The surface this binder covers is one face of a helix and the strands and loop beside it, where nonpolar side chains lie among histidines, glutamines and charged residues. It belongs to a dodecin domain-containing protein from Mycobacterium, and the binder is a nanobody of 122 residues.

Target sequence: MADQPEVRSDKITVPQRMDANHVRALAMQKAQHKVRRGHRVADLQLGDSTPAGGDDVQWSFTYRVV

Starting nanobody: QWQLVESGGGLVQAGGSLRLSCTASGFTVSDHSFGWYRQTAGNEREWVAFIDIFGGTSYADSVKGRFTISRDNAKNTVYLQMNSLKPEDTAVYYCATYVVTLDSPSDVITYWGQGTPVTVSS

Predicted starting complex, target first:
């Protein structure tokens, strides 16, 4: 049977307010560090951002593992 | 130890061009995203340009079509090519790199260069 895409949720904390496209690029990098060799990140979508203390901003995001 | 060193700033006439360099030591530029920022006295640092590890680029509206960010992996250097310069481009320019970590307190650490001043005369 073919593997189904695995959907994951995660968060990324960045050290200042950043453009969402920049945060998405950094989130993609974080997510790719977490997937197994032979798998890749697809369809990464940013969610909401919230203050995370000091100048930090936390963003939620989702992606698929394919 | 990780360092970023900017160079290439100076005095230029309006309409002229400069190329800023940001040379990294202690790490490989292709492994990290980079940004160029600029700052004038009494103001917060303003984002100018961004390049990600996938080669995607973006620019502030005020510099689109005039500035280009690029990376030369062989020289371990990120560039900002600045064309059609205006007096309002006068600032200290900083490069920054964004390091994605796996530590829980912070996912991204920003390293900054020392800055290189650019003056555009009318």
């Amino acid at each position: 049977m073919a593997d189904q895409p695995e959907v994951r949720s995660d968060k990324i904390t960045v050290p200042q307010r950043m453009d969402a496209n920049h945060v998405r690029a950094l989130a993609m990098q974080k997510a790719q560090h977490k997937v197994r060799r032979g798998h890749r990140v697809a369809d990464l979508q940013l969610g909401d951002s919230t203050p995370a203390g000091g100048d930090d901003v936390q963003w939620s995001f989702t992606y698929r593992v394919v | 130890q990780w360092q970023l060193v900017e160079s290439g700033g100076g005095l230029v006439q309006a309409g002229g061009s400069l190329r800023l360099s940001c040379t990294a030591s202690g790490f490989t530029v292709s492994d990290h995203s980079f940004g160029w920022y600029r700052q004038t006295a009494g103001n917060e640092r303003e984002w100018v340009a961004f390049i990600d590890i996938f080669g995607g680029t973006s620019y502030a509206d005020s510099v689109k079509g005039r500035f280009t960010i690029s990376r030369d992996n062989a020289k371990n250097t990120v560039y900002l090519q600045m064309n059609s310069l205006k007096p309002e481009d006068t600032a200290v320019y900083y490069c920054a790199t964004y390091v994605v970590t796996l530590d829980s307190p912070s996912d991204v650490i920003t390293y900054w260069g020392q800055g290189t001043p650019v003056t555009v005369s009318s």

All structures and changes in binding described here are a computer model's predictions, not measurements. Residues are numbered sequentially along each chain, without an antibody numbering scheme. Each mutant is made from the running best, initially the starting nanobody.

The binder's F54, in the CDR2 loop, rests on target M28 and Q32, and its V100, in CDR3, on target L26, Q29 and K30. Does F54G with V100I help or harm binding?

It harms predicted binding, and the starting design stays. G54 makes no lasting contact, and I100 keeps only K30. Both positions lose packing against the helix, so either could be responsible.

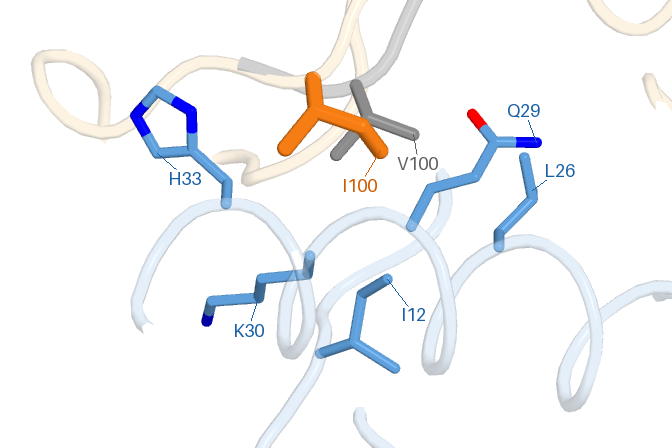
V100I beside target L26, Q29 and K30, with the old side chain gray, the new one orange and target residues blue. These views use one predicted model apiece and draw its polar contacts as dashes; only those that persist from model to model count as bonds in the text.

I53 in CDR2 lies against target Q29, while T110 in CDR3 only grazes target P15 and Q16. Following I53S and T110N, how does the mutant compare with the running best?

It is predicted to bind worse and is set aside. The model cannot place it reliably, so its contacts are unknown. Serine may be too small to cover Q29, but that effect cannot be separated from T110N.

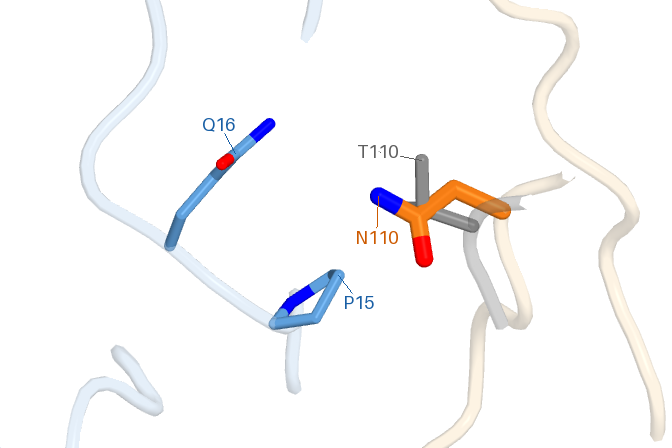
T110N with target P15 and Q16.

D52 in CDR2 touches target A25, and V108 in CDR3 sits among target I12, V14, P15 and L26. Do D52F and V108Q render the binder less effective?

Yes, far less effective in the prediction, with no dependable binding position. A polar amide probably suits the nonpolar patch around V108 poorly, though a bulky ring at 52 could also interfere.

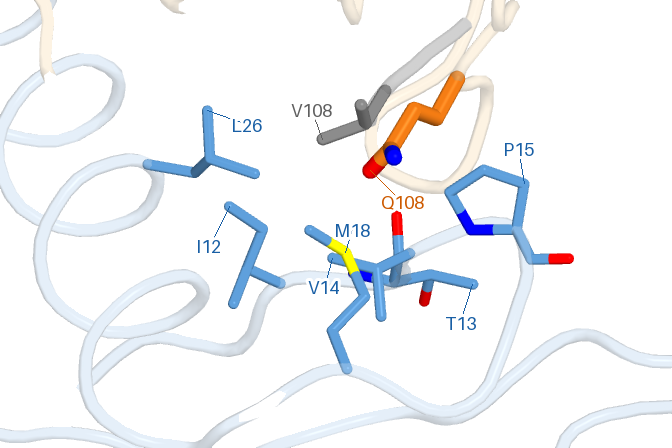
V108Q laid onto the earlier design's pose, among target I12, V14, P15 and L26.

The ring of F50, in CDR2, leans on target H22. Is F50K likely to make the binder stickier?

No, it is predicted to be far less sticky, and how it would dock is unclear. A likely reason is that lysine brings a positive charge into a close contact, where shedding its surrounding water would be costly.

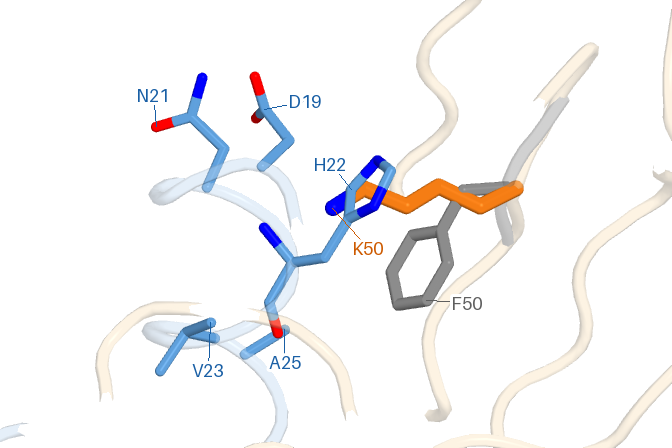
F50K laid onto the earlier design's pose, near target D19, H22 and A25.

While the binder's F50 meets target H22, D107 in CDR3 touches target I12, T13 and K30. It forms a salt bridge with K30 and hydrogen-bonds to the T13 backbone through both its side chain and its own backbone. Does F50Q with D107F help or harm?

The pair harms computed binding and leaves the pose uncertain. Phenylalanine can make neither the salt bridge nor the side-chain hydrogen bond, but the loss could also come from glutamine at 50.

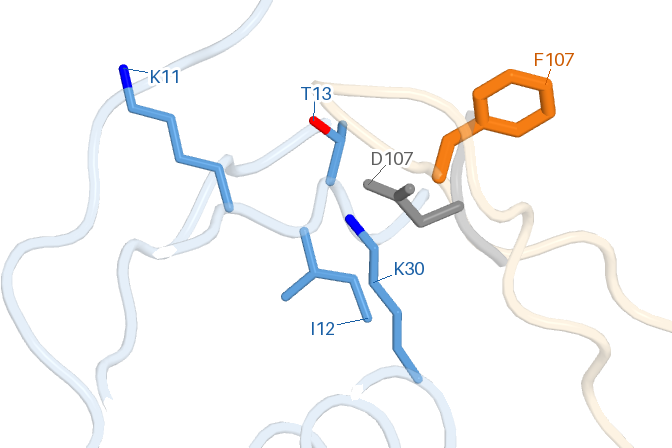
D107F with target K11, I12, T13 and K30.

The binder's V108 nestles against target I12, V14, P15 and L26. Following V108L alone, how does the mutant compare with the running best?

Its predicted binding is worse, and no trustworthy pose emerges. Leucine is nonpolar like valine, but it is longer and branches farther from the backbone, which suggests that this patch selects for shape as well as greasiness.

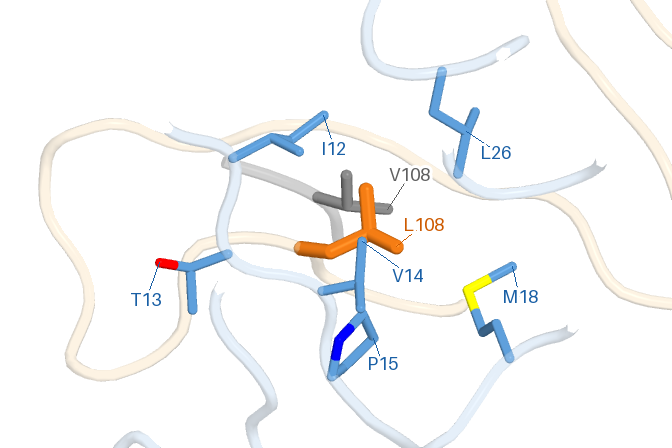
V108L laid onto the earlier design's pose, among target I12, V14, P15 and L26.

The binder's F54 covers target M28 and Q32, and its D107 engages target I12, T13 and K30. Do F54Y and D107Y render the binder less effective?

No, it is modelled as about equally effective, and the starting design remains the running best. Y54 keeps its packing, reaches target R40, and hydrogen-bonds to Q32 and the backbone of target V41. Y107 touches only T13, without the salt bridge or hydrogen bonds.

The pose also shifts. Binder S33 gains hydrogen bonds to target Q29 and binder I53 reaches Q32, while binder D52 and V100 leave target A25 and Q29, respectively. Gains and losses plausibly cancel.

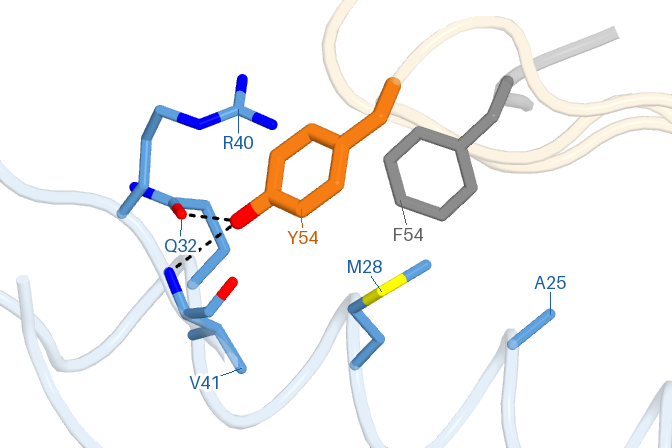
F54Y with target M28, Q32, R40 and V41.

In CDR3, Y98 lies on target M18 and L26, and V100 on target L26, Q29 and K30. Are Y98N and V100Y likely to make the binder stickier?

No, the model expects it to be far less sticky and finds no convincing placement. Asparagine may cover the nonpolar surface poorly, and tyrosine may crowd the helix where valine fits.

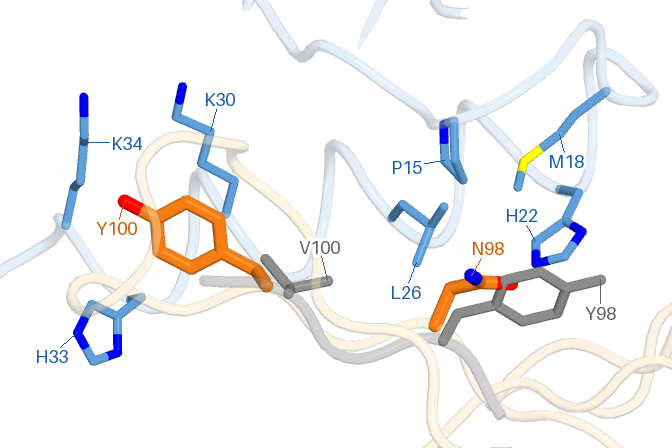
Y98N and V100Y with target M18, L26, K30 and H33.

Does a different pair at these two positions, Y98V with V100Q, help or harm, given that both original residues touch target L26?

It greatly harms predicted binding, again with no reliable pose. Both mutants remove a ring at 98 and enlarge the side chain at 100, and either change might spoil the fit around L26.

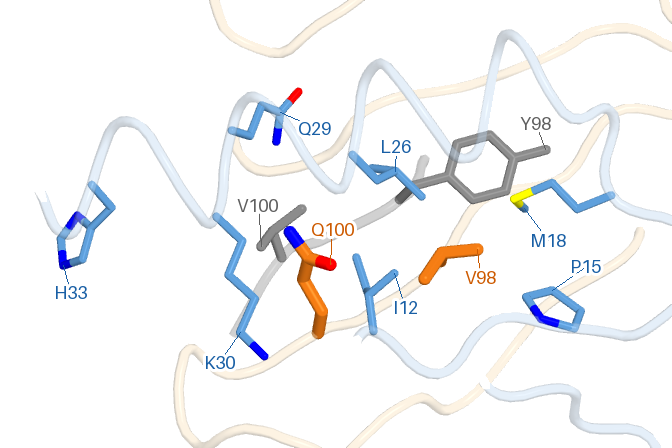
V100Q and Y98V with target M18, L26, Q29 and K30.

In CDR2, F50 contacts target H22, and F54 contacts target M28 and Q32. Following F50N and F54Y, how does the mutant compare with the running best?

It is predicted to bind comparably and is not carried forward. N50 touches H22 and hydrogen-bonds to it, while Y54 lies on target A25 and M28. H22 loses the binder's framework W47 but gains a hydrogen bond from binder S33 and contact with binder Y98. These new partners may make up for the missing ring.

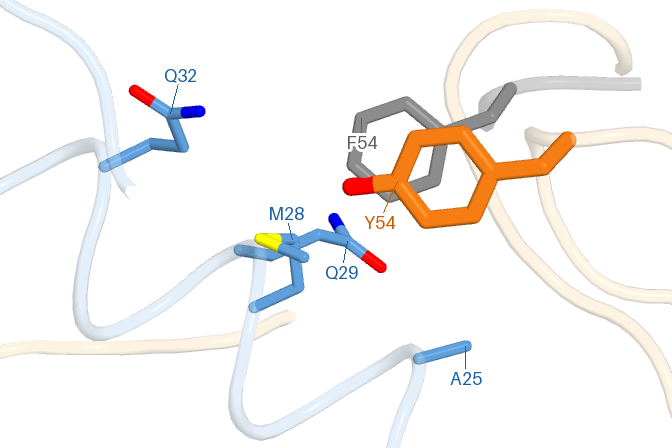
F54Y with target A25, M28, Q29 and Q32.

S58 in CDR2 makes a hydrogen bond to target H22. Is S58D likely to make the binder stickier?

Yes, it is predicted to be stickier, and this mutant becomes the running best. D58 keeps the hydrogen bond and also presses against H22. A carboxylate can be a strong partner for histidine, which apparently outweighs sitting near the like charge of target D19.

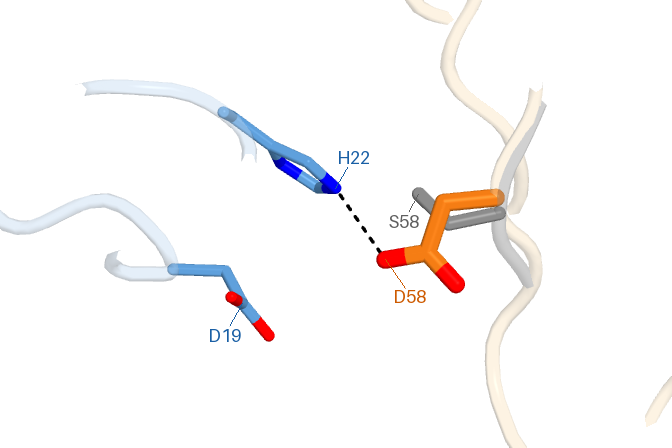
S58D with target D19 and H22.

The binder's Y98 rests on target M18 and L26, while S106, also in CDR3, just brushes target T13 and D56. Does Y98H with S106R help or harm?

It helps predicted binding, and both substitutions join S58D in the running best. H98 preserves the contacts with M18 and L26, and R106 forms a salt bridge with D56, although the hydrogen bond between the backbones of binder D107 and target T13 is lost. The new charge pair is a plausible source of the gain, but neither substitution is tested alone.

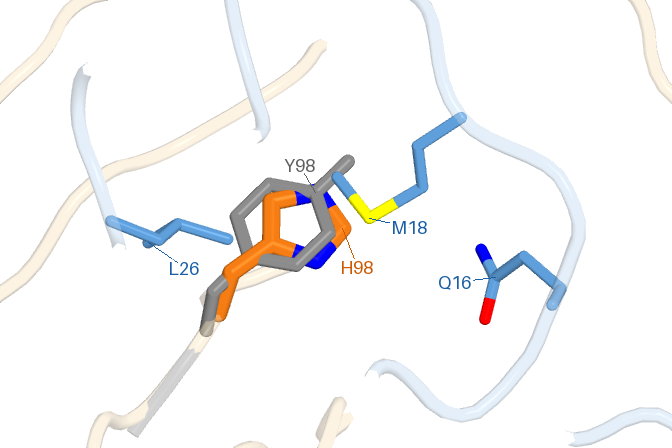
Y98H with target Q16, M18 and L26.

The binder's D52 sits against target A25, and L102 in CDR3 against target H33. Following D52Y and L102Q, how does the mutant compare with the running best?

Its computed binding is far worse, and it is dropped. Y52 touches target H22 and A25, and Q102 stays on H33 and adds a hydrogen bond. Elsewhere, however, binder D31 loses a backbone hydrogen bond to target Q29, and binder I53 and F54 come off target Q29 and M28, respectively. The larger tyrosine may lift its neighbors from the helix, though L102Q could contribute.

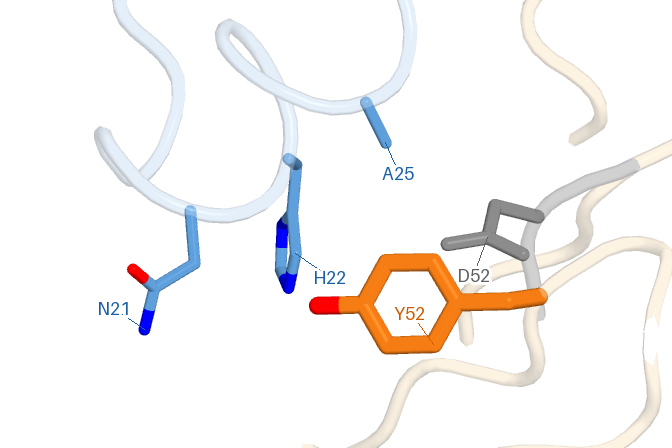
D52Y with target N21, H22 and A25.

F34 in CDR1 has no consistent contact with the target, while the binder's L102 meets target H33. Do F34H and L102I render the binder less effective?

No, it is predicted to be more effective, and both substitutions enter the running best. I102 stays on H33, and H34 still makes no lasting target contact. The binder's framework Y37 gains a hydrogen bond to target Q16, while a bond between the backbones of binder V108 and target T13 disappears. The loops may settle differently, but the contacts do not clearly explain the gain.

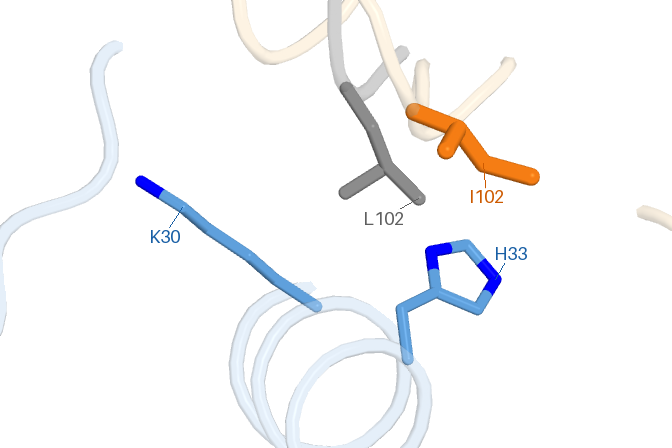
L102I with target K30 and H33.

The binder's V100 now touches target L26, Q29, K30 and H33. Is V100I on its own likely to make the binder stickier?

No, it is modelled as far less sticky, so valine stays. I100 holds only L26 and Q29. The bond from binder Y37 to target Q16 goes, and the backbone bond from binder V108 to target T13 returns. The fit seems so close that one extra carbon changes how the loop sits.

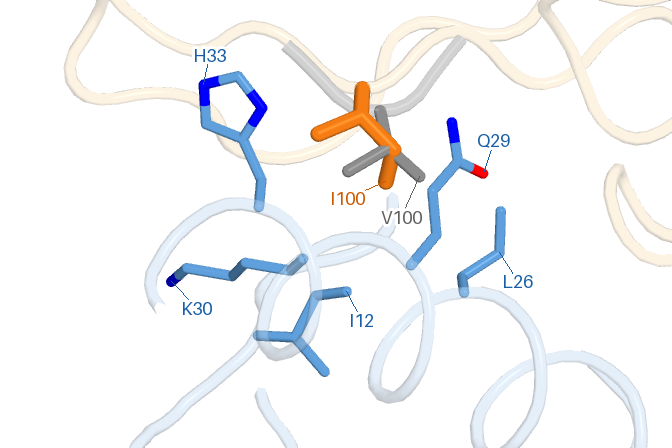
V100I with target L26, Q29, K30 and H33.

The binder's F50 now lies on target H22 and A25. Its D107 touches target I12, pairs with the charge of K30 and hydrogen-bonds to the T13 backbone. Does F50L with D107I help or harm?

It harms predicted binding severely, and the mutant cannot be placed with confidence. Isoleucine lacks aspartate's polar interactions, and leucine lacks a flat face for H22. Either loss could matter if nothing compensates for it.

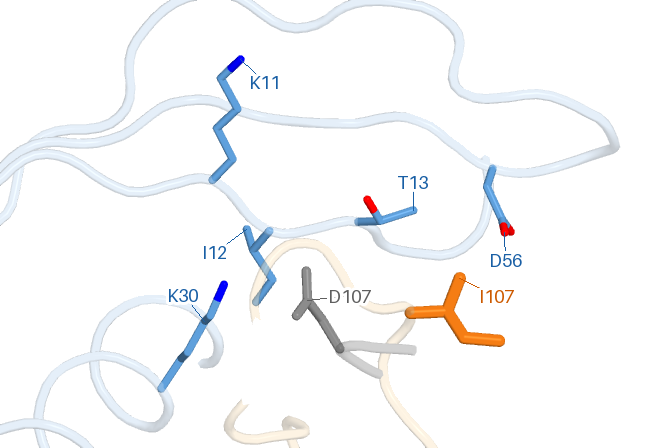
D107I with target I12, T13 and K30.

The best design overall carries F34H, S58D, Y98H, L102I and S106R. It is predicted to bind far better than the starting nanobody, and its interface is modelled with confidence.

Final nanobody: QWQLVESGGGLVQAGGSLRLSCTASGFTVSDHSHGWYRQTAGNEREWVAFIDIFGGTDYADSVKGRFTISRDNAKNTVYLQMNSLKPEDTAVYYCATHVVTIDSPRDVITYWGQGTPVTVSS

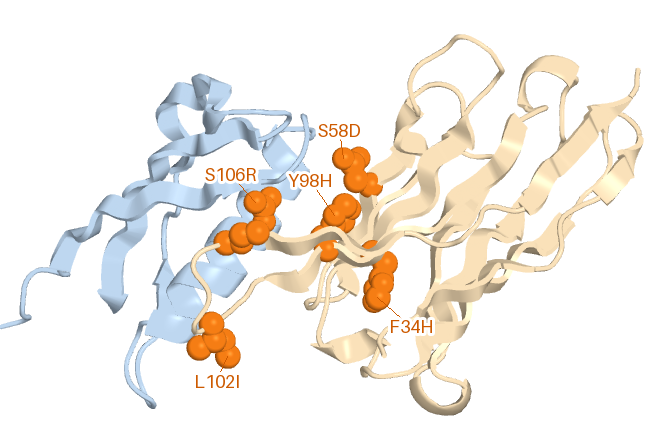
The whole final complex, with the target pale blue, the binder pale orange and the side chains that differ from the start as orange spheres.

What does this target want from a binder?

The predictions favor compact nonpolar side chains around target L26, with valine at binder 100 against the helix and valine at 108 against target I12, V14 and P15. They favor a ring, histidine or tyrosine, at binder 98 over target M18 and L26. Target H22 is best served by aspartate at 58, the one gain traced to a single substitution, beside phenylalanine at 50, although asparagine there is tolerated alongside F54Y.

The favored design also matches charges, setting binder R106 against target D56 and binder D107 against target K30. Along the helix it keeps binder D52, I53, an aromatic ring at 54 and a branched nonpolar residue at 102, where isoleucine arrives together with H34.

The predictions argue most directly against lysine at 50 and against even modest enlargement at 100 or 108. On the weaker evidence of paired substitutions, they also discourage bulky rings at 52, very small residues at 53 or 54, and purely nonpolar side chains at 107.